# A nanobody against La-related protein 1

The target is isoform 2 of La-related protein 1, possibly a single domain of it.

Target sequence: MGSSHHHHHHSQELLKDYIKRQIEYYFSVDNLERDFFLRRKMDADGFLPITLIASFHRVQALTTDISLIFAALKDSKVVEIVDEKVRRREEPEKWPLPP

Starting nanobody, numbered sequentially along the chain: EVQLVESGGGLVQPGGSLRLSCAASGRPISNFDLGWFRQAPGQEREFVALITGDEDYTDYSDSAKGRFTISRDNAKNTVYLQMNSLKPEDTGVYFCAAEPEGDSGIAYWGQGTQVTVSS

Structure prediction before any mutation:
Amino acid sequence: MGSSHHHHHHSQELLKDYIKRQIEYYFSVDNLERDFFLRRKMDADGFLPITLIASFHRVQALTTDISLIFAALKDSKVVEIVDEKVRRREEPEKWPLPP
Amino acid sequence: EVQLVESGGGLVQPGGSLRLSCAASGRPISNFDLGWFRQAPGQEREFVALITGDEDYTDYSDSAKGRFTISRDNAKNTVYLQMNSLKPEDTGVYFCAAEPEGDSGIAYWGQGTQVTVSS
Repeated sequence: MGSSHHHHHHSQELLKDYIKRQIEYYFSVDNLERDFFLRRKMDADGFLPITLIASFHRVQALTTDISLIFAALKDSKVVEIVDEKVRRREEPEKWPLPP
Repeated sequence: EVQLVESGGGLVQPGGSLRLSCAASGRPISNFDLGWFRQAPGQEREFVALITGDEDYTDYSDSAKGRFTISRDNAKNTVYLQMNSLKPEDTGVYFCAAEPEGDSGIAYWGQGTQVTVSS
């Protein structure tokens, strides 16, 4: 139904989708192959702190609420959250730069 | 939009020195984290040195520490890598890279300059 879709506050779900897509972009193969600055900040297991990701200008433009970022990423098939850190699910240890 | 052009590479004997330059155009480098990376044939590109846009914090790979120095001259919009005590394993293409301070996913790269350390 076209009409029933308007009952579900699609703007909040749309914002979470934009947040998710933005953060998934950072961890995309296309970005990680070129973004050695991001990869240098990863720990050995491929994690970046969620607070670091939240500080990025393009994420700040969408939200300043860390809880919303958690909610947006909860169902991501590209990244996973562990202990307030985020990494790519597939081959996460491939991307960190050597010390 | 930023364009980066490296220069100063060449052939040098072991123990020698080179100074690489990376001239930036389009935007002031003071707004960027800046770095040098290198790649030998058949190997992954590896980190060499980083200088941040604020407070001039620097960091180096284990292989570069004590031998290489990253620096910048904001008035010339240029970042440098002074390489001393060069070894054959330093051979590769050296790339300058820039990323806006406080952001990610927008990395600008130069085309690279060849450094060859050989007897």

Every structure and every effect on binding described here comes from computation, and none has been measured.

## The CDR1 edge and the CDR3 tip

The first variant carries Asp33Trp in CDR1 and is expected to bind about as well as the starting design, which remains the incumbent, the best design so far. Asp33 only grazes target Phe37 and Lys41, whereas tryptophan rests against both. Meanwhile, the binder's own Phe37, a framework residue, loses contact with target Phe37. The larger ring may simply trade one packing contact for another.

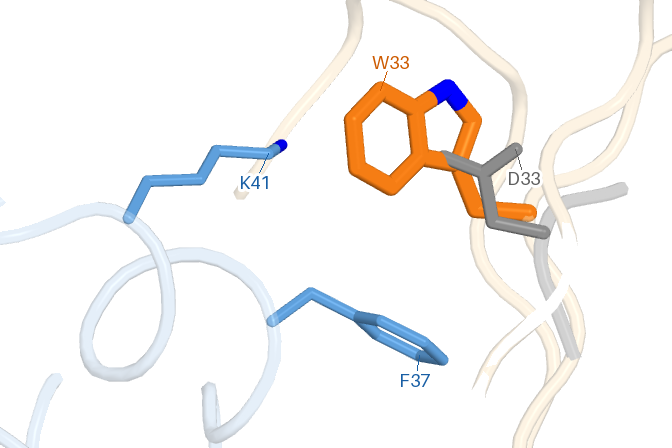
Asp33Trp beside target Phe37 and Lys41, with the old side chain in gray, the new one in orange and target residues in blue. Dashes in these pictures mark polar contacts in a single prediction; the description keeps to bonds found in a majority of the models.

Ser104Asp, in CDR3, leaves predicted binding about level and is set aside. Serine hydrogen-bonds to target Asp35 and lies against target Phe56. Aspartate instead bonds to target Gln22, packs on Tyr26 and forms a salt bridge with Arg58, while the backbones of binder Glu101 and Gly105 gain hydrogen bonds to target His57 and Arg34, respectively. The loop appears to find different partners of similar worth.

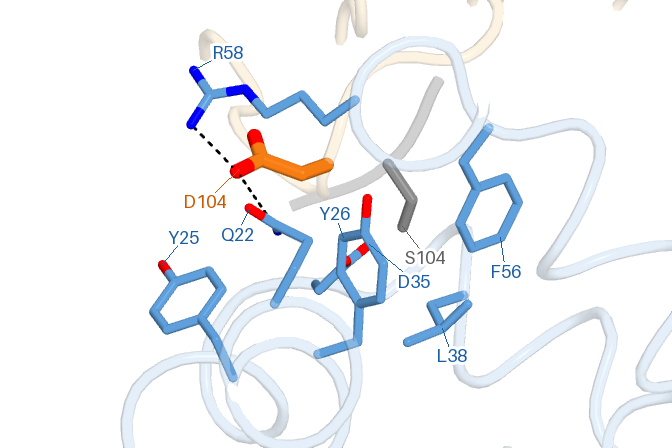
Ser104Asp among target Gln22, Tyr26, Asp35, Phe56 and Arg58.

## CDR2 and its neighbouring loops

Combining Asp33Tyr and Leu34Asn in CDR1 with Leu50Asn and Asp59Pro in CDR2 gives what is expected to be a weaker binder, so the incumbent stays. In the incumbent, Leu50 packs on target Phe37, Asp59 pairs with target Arg40, and the CDR1 residues lie at the fringe of the contact. The variant cannot be placed reliably on the target. Replacing leucines with polar groups, or forcing proline into a strand, could each do harm, but their effects cannot be separated.

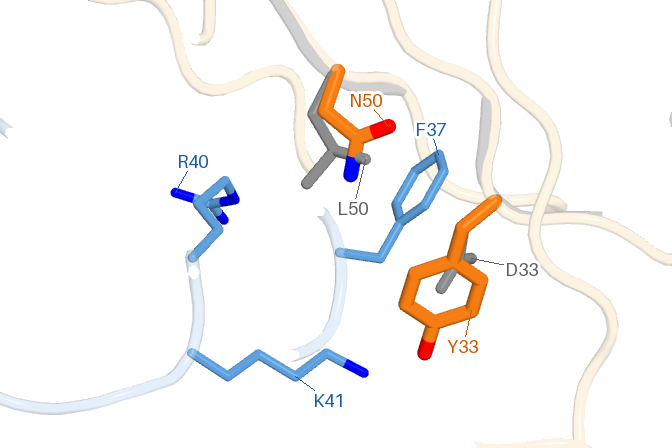
Asp33Tyr and Leu50Asn near target Phe37, Arg40 and Lys41, with the variant laid onto the incumbent's pose.

With Asp59Gln in CDR2 and Ile106Leu in CDR3, predicted binding is essentially unchanged, and neither change is kept. Gln59 gives up the salt bridge to target Arg40, but packs on target Leu97 and hydrogen-bonds to the backbone of Pro98. Leu106 retains isoleucine's contact with target Arg58 and adds His57. Target Phe37 gains binder Ala107 as a partner and loses binder Phe37. The Arg40 salt bridge thus seems replaceable, at least when other contacts form.

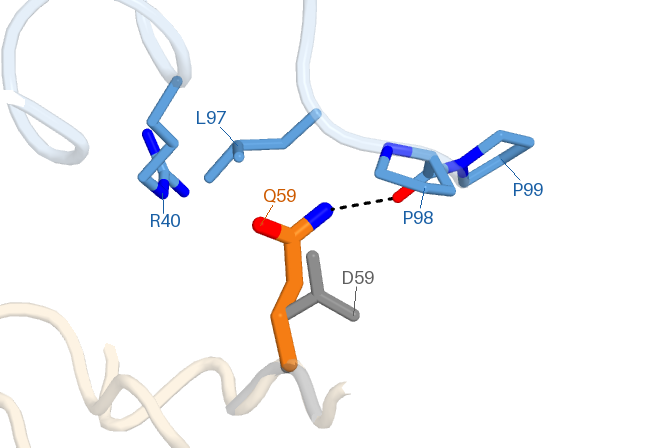
Asp59Gln with target Arg40, Leu97, Pro98 and Pro99, with the old binder laid onto the new pose.

Back in CDR3, Ser104Lys is expected to be neither a stronger nor a weaker binder than the incumbent, which stands. Lysine still packs on target Phe56, but loses serine's hydrogen bond to Asp35 and brings its positive charge near target Lys41. That this costs nothing evident suggests a forgiving position.

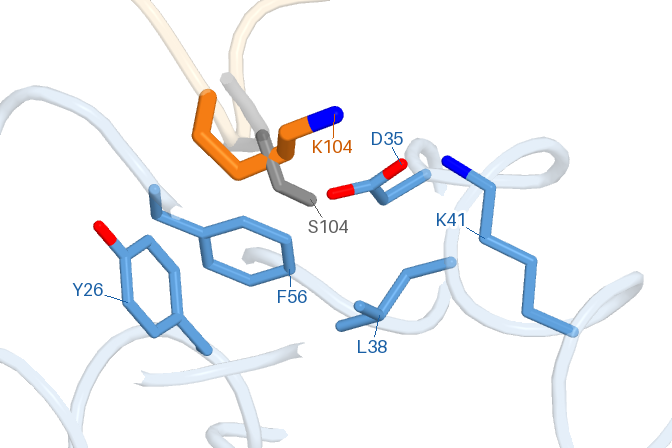
Ser104Lys among target Tyr26, Asp35, Leu38, Lys41 and Phe56.

## Around target Phe37 and Asp35

Gly35Leu, at the end of CDR1, is expected to make a weaker binder and is dropped. Glycine sits just at the edge of contact with target Phe37, and with leucine in its place no dependable pose emerges. Glycine's lack of a side chain probably leaves room for the target's ring, although leucine could also disturb the nanobody's own packing.

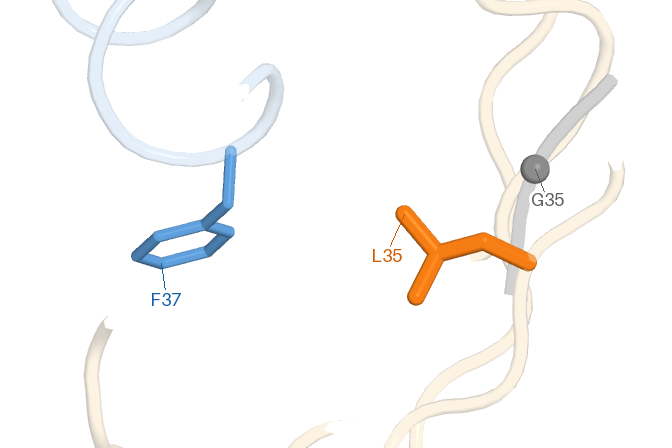
Gly35Leu next to target Phe37.

A variant pairing Leu34Ile in CDR1 with Glu99Gln in CDR3 is expected to bind much like the incumbent and does not replace it. Leu34 hardly reaches target Phe37, while Glu99 packs on that ring and sits close to the like charge of target Asp35. Glutamine should remove this repulsion, but the variant's pose is too uncertain for contacts to explain the result.

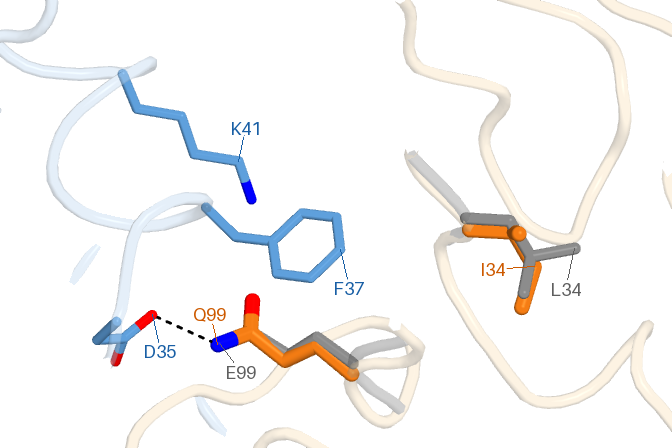
Glu99Gln and Leu34Ile near target Asp35, Phe37 and Lys41.

Asp33Ser and Gly35Asp in CDR1 come together with Gly105Arg and Ala107Leu in CDR3. The expected result is a weaker binder, and all are discarded. In the incumbent, the Gly105 backbone hydrogen-bonds to target Tyr25 and Asp35, Ala107 skims target Arg34 and Asp35, and the CDR1 positions brush target Phe37. The variant has no trustworthy pose. Filling position 35 is a plausible cause, given the leucine result, but the other changes may contribute.

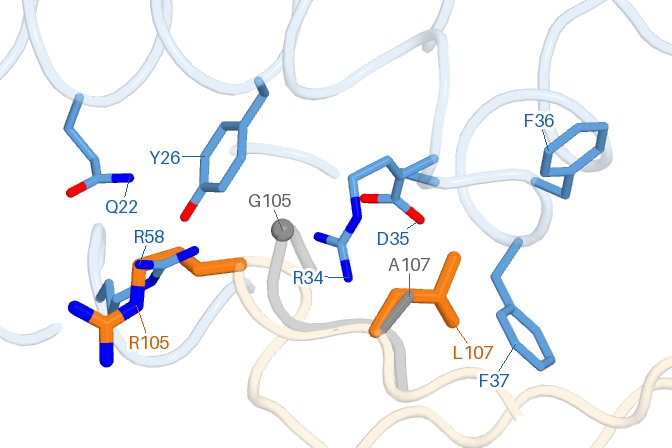
Gly105Arg and Ala107Leu near target Arg34, Asp35, Phe37 and Arg58, with the variant laid onto the incumbent's pose.

Removing a CDR3 side chain with Ser104Gly makes no real difference to predicted binding, and serine is retained. The hydrogen bond to target Asp35 and the packing on Phe56 both disappear, leaving only glancing contact with target Tyr26 and Asp35. Since aspartate, lysine and glycine all serve about equally, serine's hydrogen bond probably contributes little.

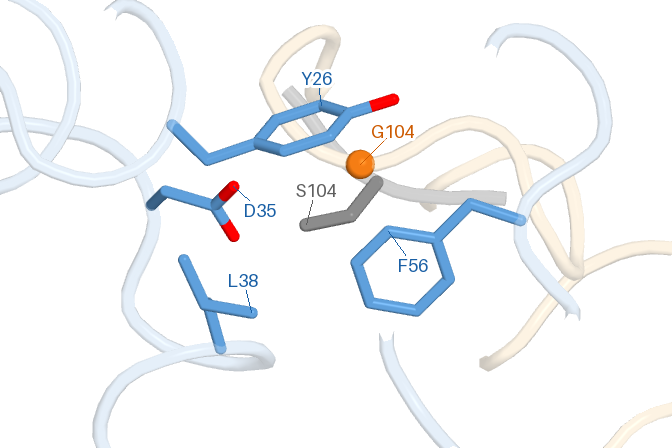
Ser104Gly with target Tyr26, Asp35, Leu38 and Phe56.

The variant with Gly35Val in CDR1 and Leu50Met in CDR2 is expected to be a weaker binder, leaving the incumbent in place. Both original residues face target Phe37, Gly35 loosely and Leu50 closely, and the new complex cannot be modelled with confidence. Methionine may share the blame, but leucine, aspartate and valine at position 35 have now all appeared in less favored designs, consistent with a shortage of space there.

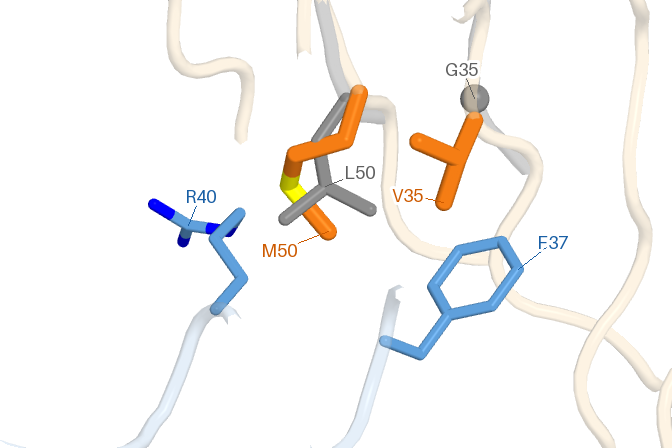
Leu50Met and Gly35Val near target Phe37 and Arg40, with the variant laid onto the incumbent's pose.

## Opposite target Lys41 and Asp35

Asp33Glu, in CDR1, is expected to give a stronger binder and becomes the incumbent. Where aspartate only brushes target Phe37 and Lys41, glutamate packs on the ring and forms a salt bridge with the lysine. Binder Asp62 also gains contact with target Pro99, and binder Ala107 with target Phe37. The extra methylene apparently brings the charge within reach. Tryptophan touches the same target residues without benefit, which suggests that charge and length matter more here than bulk.

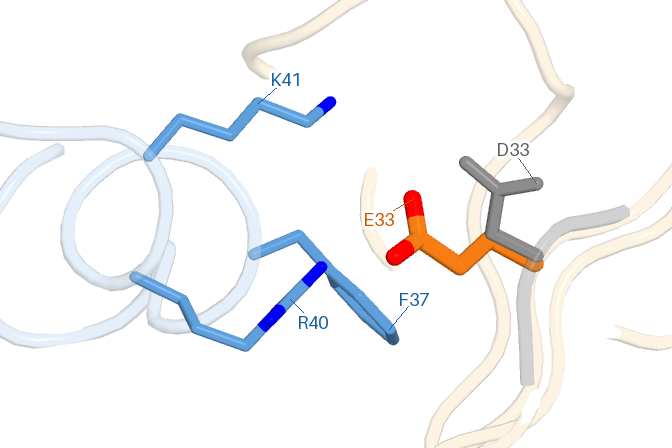
Asp33Glu beside target Phe37, Arg40 and Lys41.

Next, Glu33Asp restores the original CDR1 residue while Asp103Val alters CDR3. This variant is expected to be a weaker binder, so Glu33 and Asp103 stay. In the incumbent they pair with target Lys41 and pack on target His57, respectively, but the variant yields no reliable pose. Shortening residue 33 undoes the previous gain and could account for the decline, leaving the effect of valine unknown.

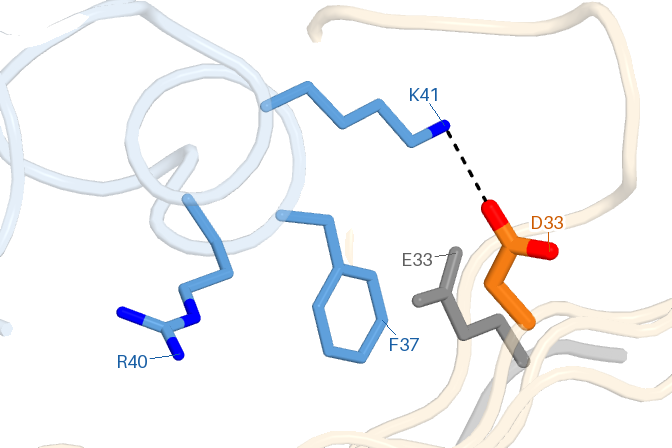
Glu33Asp beside target Phe37, Arg40 and Lys41.

On its own, the CDR3 change Glu99Gln is expected to bind on a par with the incumbent and is not adopted. The amide keeps the packing on target Phe37 and replaces the like-charge encounter with target Asp35 by a hydrogen bond. Binder Ala107, however, slips off target Phe37. That loss may offset the better pairing, or the original repulsion may be mild.

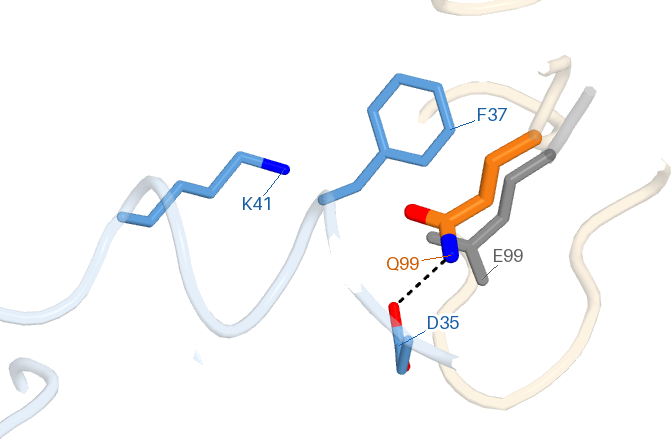
Glu99Gln with target Asp35, Phe37 and Lys41.

## Along CDR3

Ser104Pro and Gly105Glu together are expected to make a stronger binder, and both are carried forward in a new incumbent. Proline keeps serine's packing on target Tyr26 and Phe56 without the hydrogen bond to Asp35. Position 105 exchanges its backbone bonds to target Tyr25 and Asp35 for packing on Tyr25 and Arg58 and a salt bridge with that arginine. Binder Ala107 loses its contact with target Phe37. Proline may stiffen the loop against the aromatic rings while glutamate supplies a complementary charge, but neither change is tested alone.

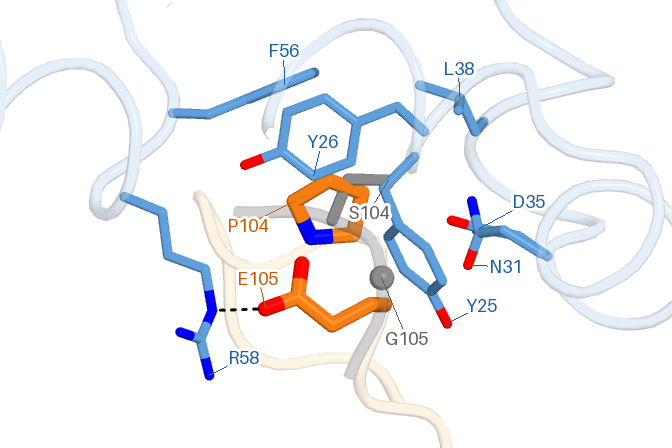
Ser104Pro and Gly105Glu among target Tyr25, Tyr26, Asp35, Phe56 and Arg58.

A stronger binder is also expected from Ala107Pro, which joins the incumbent. Alanine has no persistent target contact at this stage, whereas proline packs on target Asp35 and Phe37. The rest of the loop adjusts: Asp103 leaves target His57 to pack and form a salt bridge with Arg58, Pro104 reaches target Leu38, and Glu105 loses contact with target Tyr25. The proline ring probably helps both by adding surface against target Phe37 and by restricting the loop's backbone.

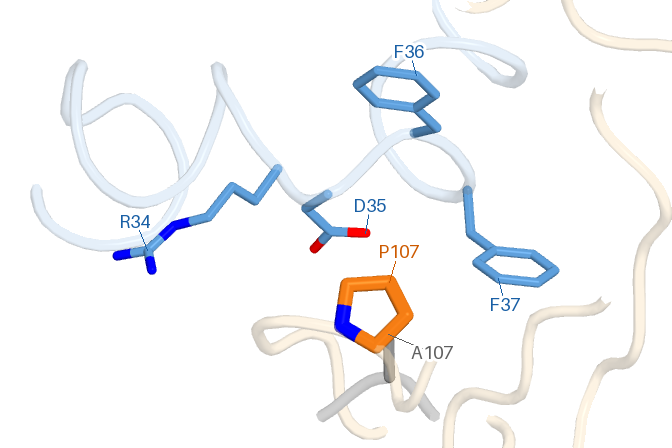
Ala107Pro beside target Arg34, Asp35, Phe36 and Phe37.

Another CDR3 variant combines Glu99Gln, Pro100Arg, Asp103Glu and Ile106Ala. It is expected to be a stronger binder and takes over as the incumbent. Gln99 again replaces repulsion from target Asp35 with a hydrogen bond while staying on target Phe37. Glu103 moves from aspartate's partner, target Arg58, to hydrogen-bond and pack with His57. Ala106 touches target Arg34 as isoleucine did, and position 100 has no lasting target contact before or after. Glu105 loses its salt bridge to target Arg58, and Pro107 its contact with target Asp35. Because Glu99Gln alone made no difference earlier, the gain may lie in the other changes or in their combination, and the contacts do not settle which.

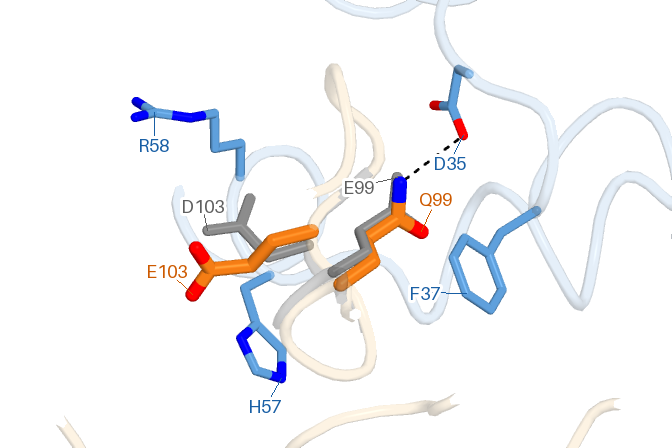
Glu99Gln and Asp103Glu with target Asp35, Phe37, His57 and Arg58.

## The whole interface

This incumbent is the best design overall. It is expected to be a far stronger binder than the starting nanobody, and its interface is predicted with confidence. It carries Asp33Glu, Glu99Gln, Pro100Arg, Asp103Glu, Ser104Pro, Gly105Glu, Ile106Ala and Ala107Pro.

Final sequence: EVQLVESGGGLVQPGGSLRLSCAASGRPISNFELGWFRQAPGQEREFVALITGDEDYTDYSDSAKGRFTISRDNAKNTVYLQMNSLKPEDTGVYFCAAQREGEPEAPYWGQGTQVTVSS

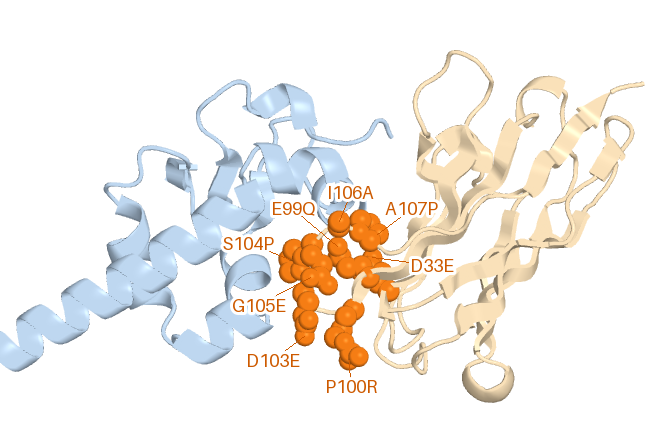
The whole final complex, with the target in pale blue, the binder in pale orange and the side chains that differ from the start as orange spheres.

## What the target wants from a binder

The predictions favor a close, largely nonpolar enclosure for target Phe37, supplied by binder Phe37, Leu50, Ala97, Pro107 and the stems of Glu33 and Gln99. Framework Phe37, Arg45 and Trp109 cover the neighbouring target Phe36, although no variant tests those positions.

At the rim, the models favor an acid at position 33 long enough to reach target Lys41. Binder Phe47, Asp59 and the Tyr60 backbone engage target Arg40, though the Asp59 salt bridge appears exchangeable.

In CDR3, the favored design has proline at 107 and another at 104, against target Tyr26, Leu38 and Phe56. Gln99 and the Glu105 backbone hydrogen-bond to target Asp35, and Glu103 to target His57. Of these residues, only Pro107 shows a predicted benefit as a single change. Salt bridges to target Arg58 come and go, and the best design does without them.

The predictions argue most consistently against replacing binder Gly35. They give no support to substituting Leu50, which is changed only in combinations expected to bind more weakly, and they offer no reward for bulk alone at position 33 or charge alone at position 104.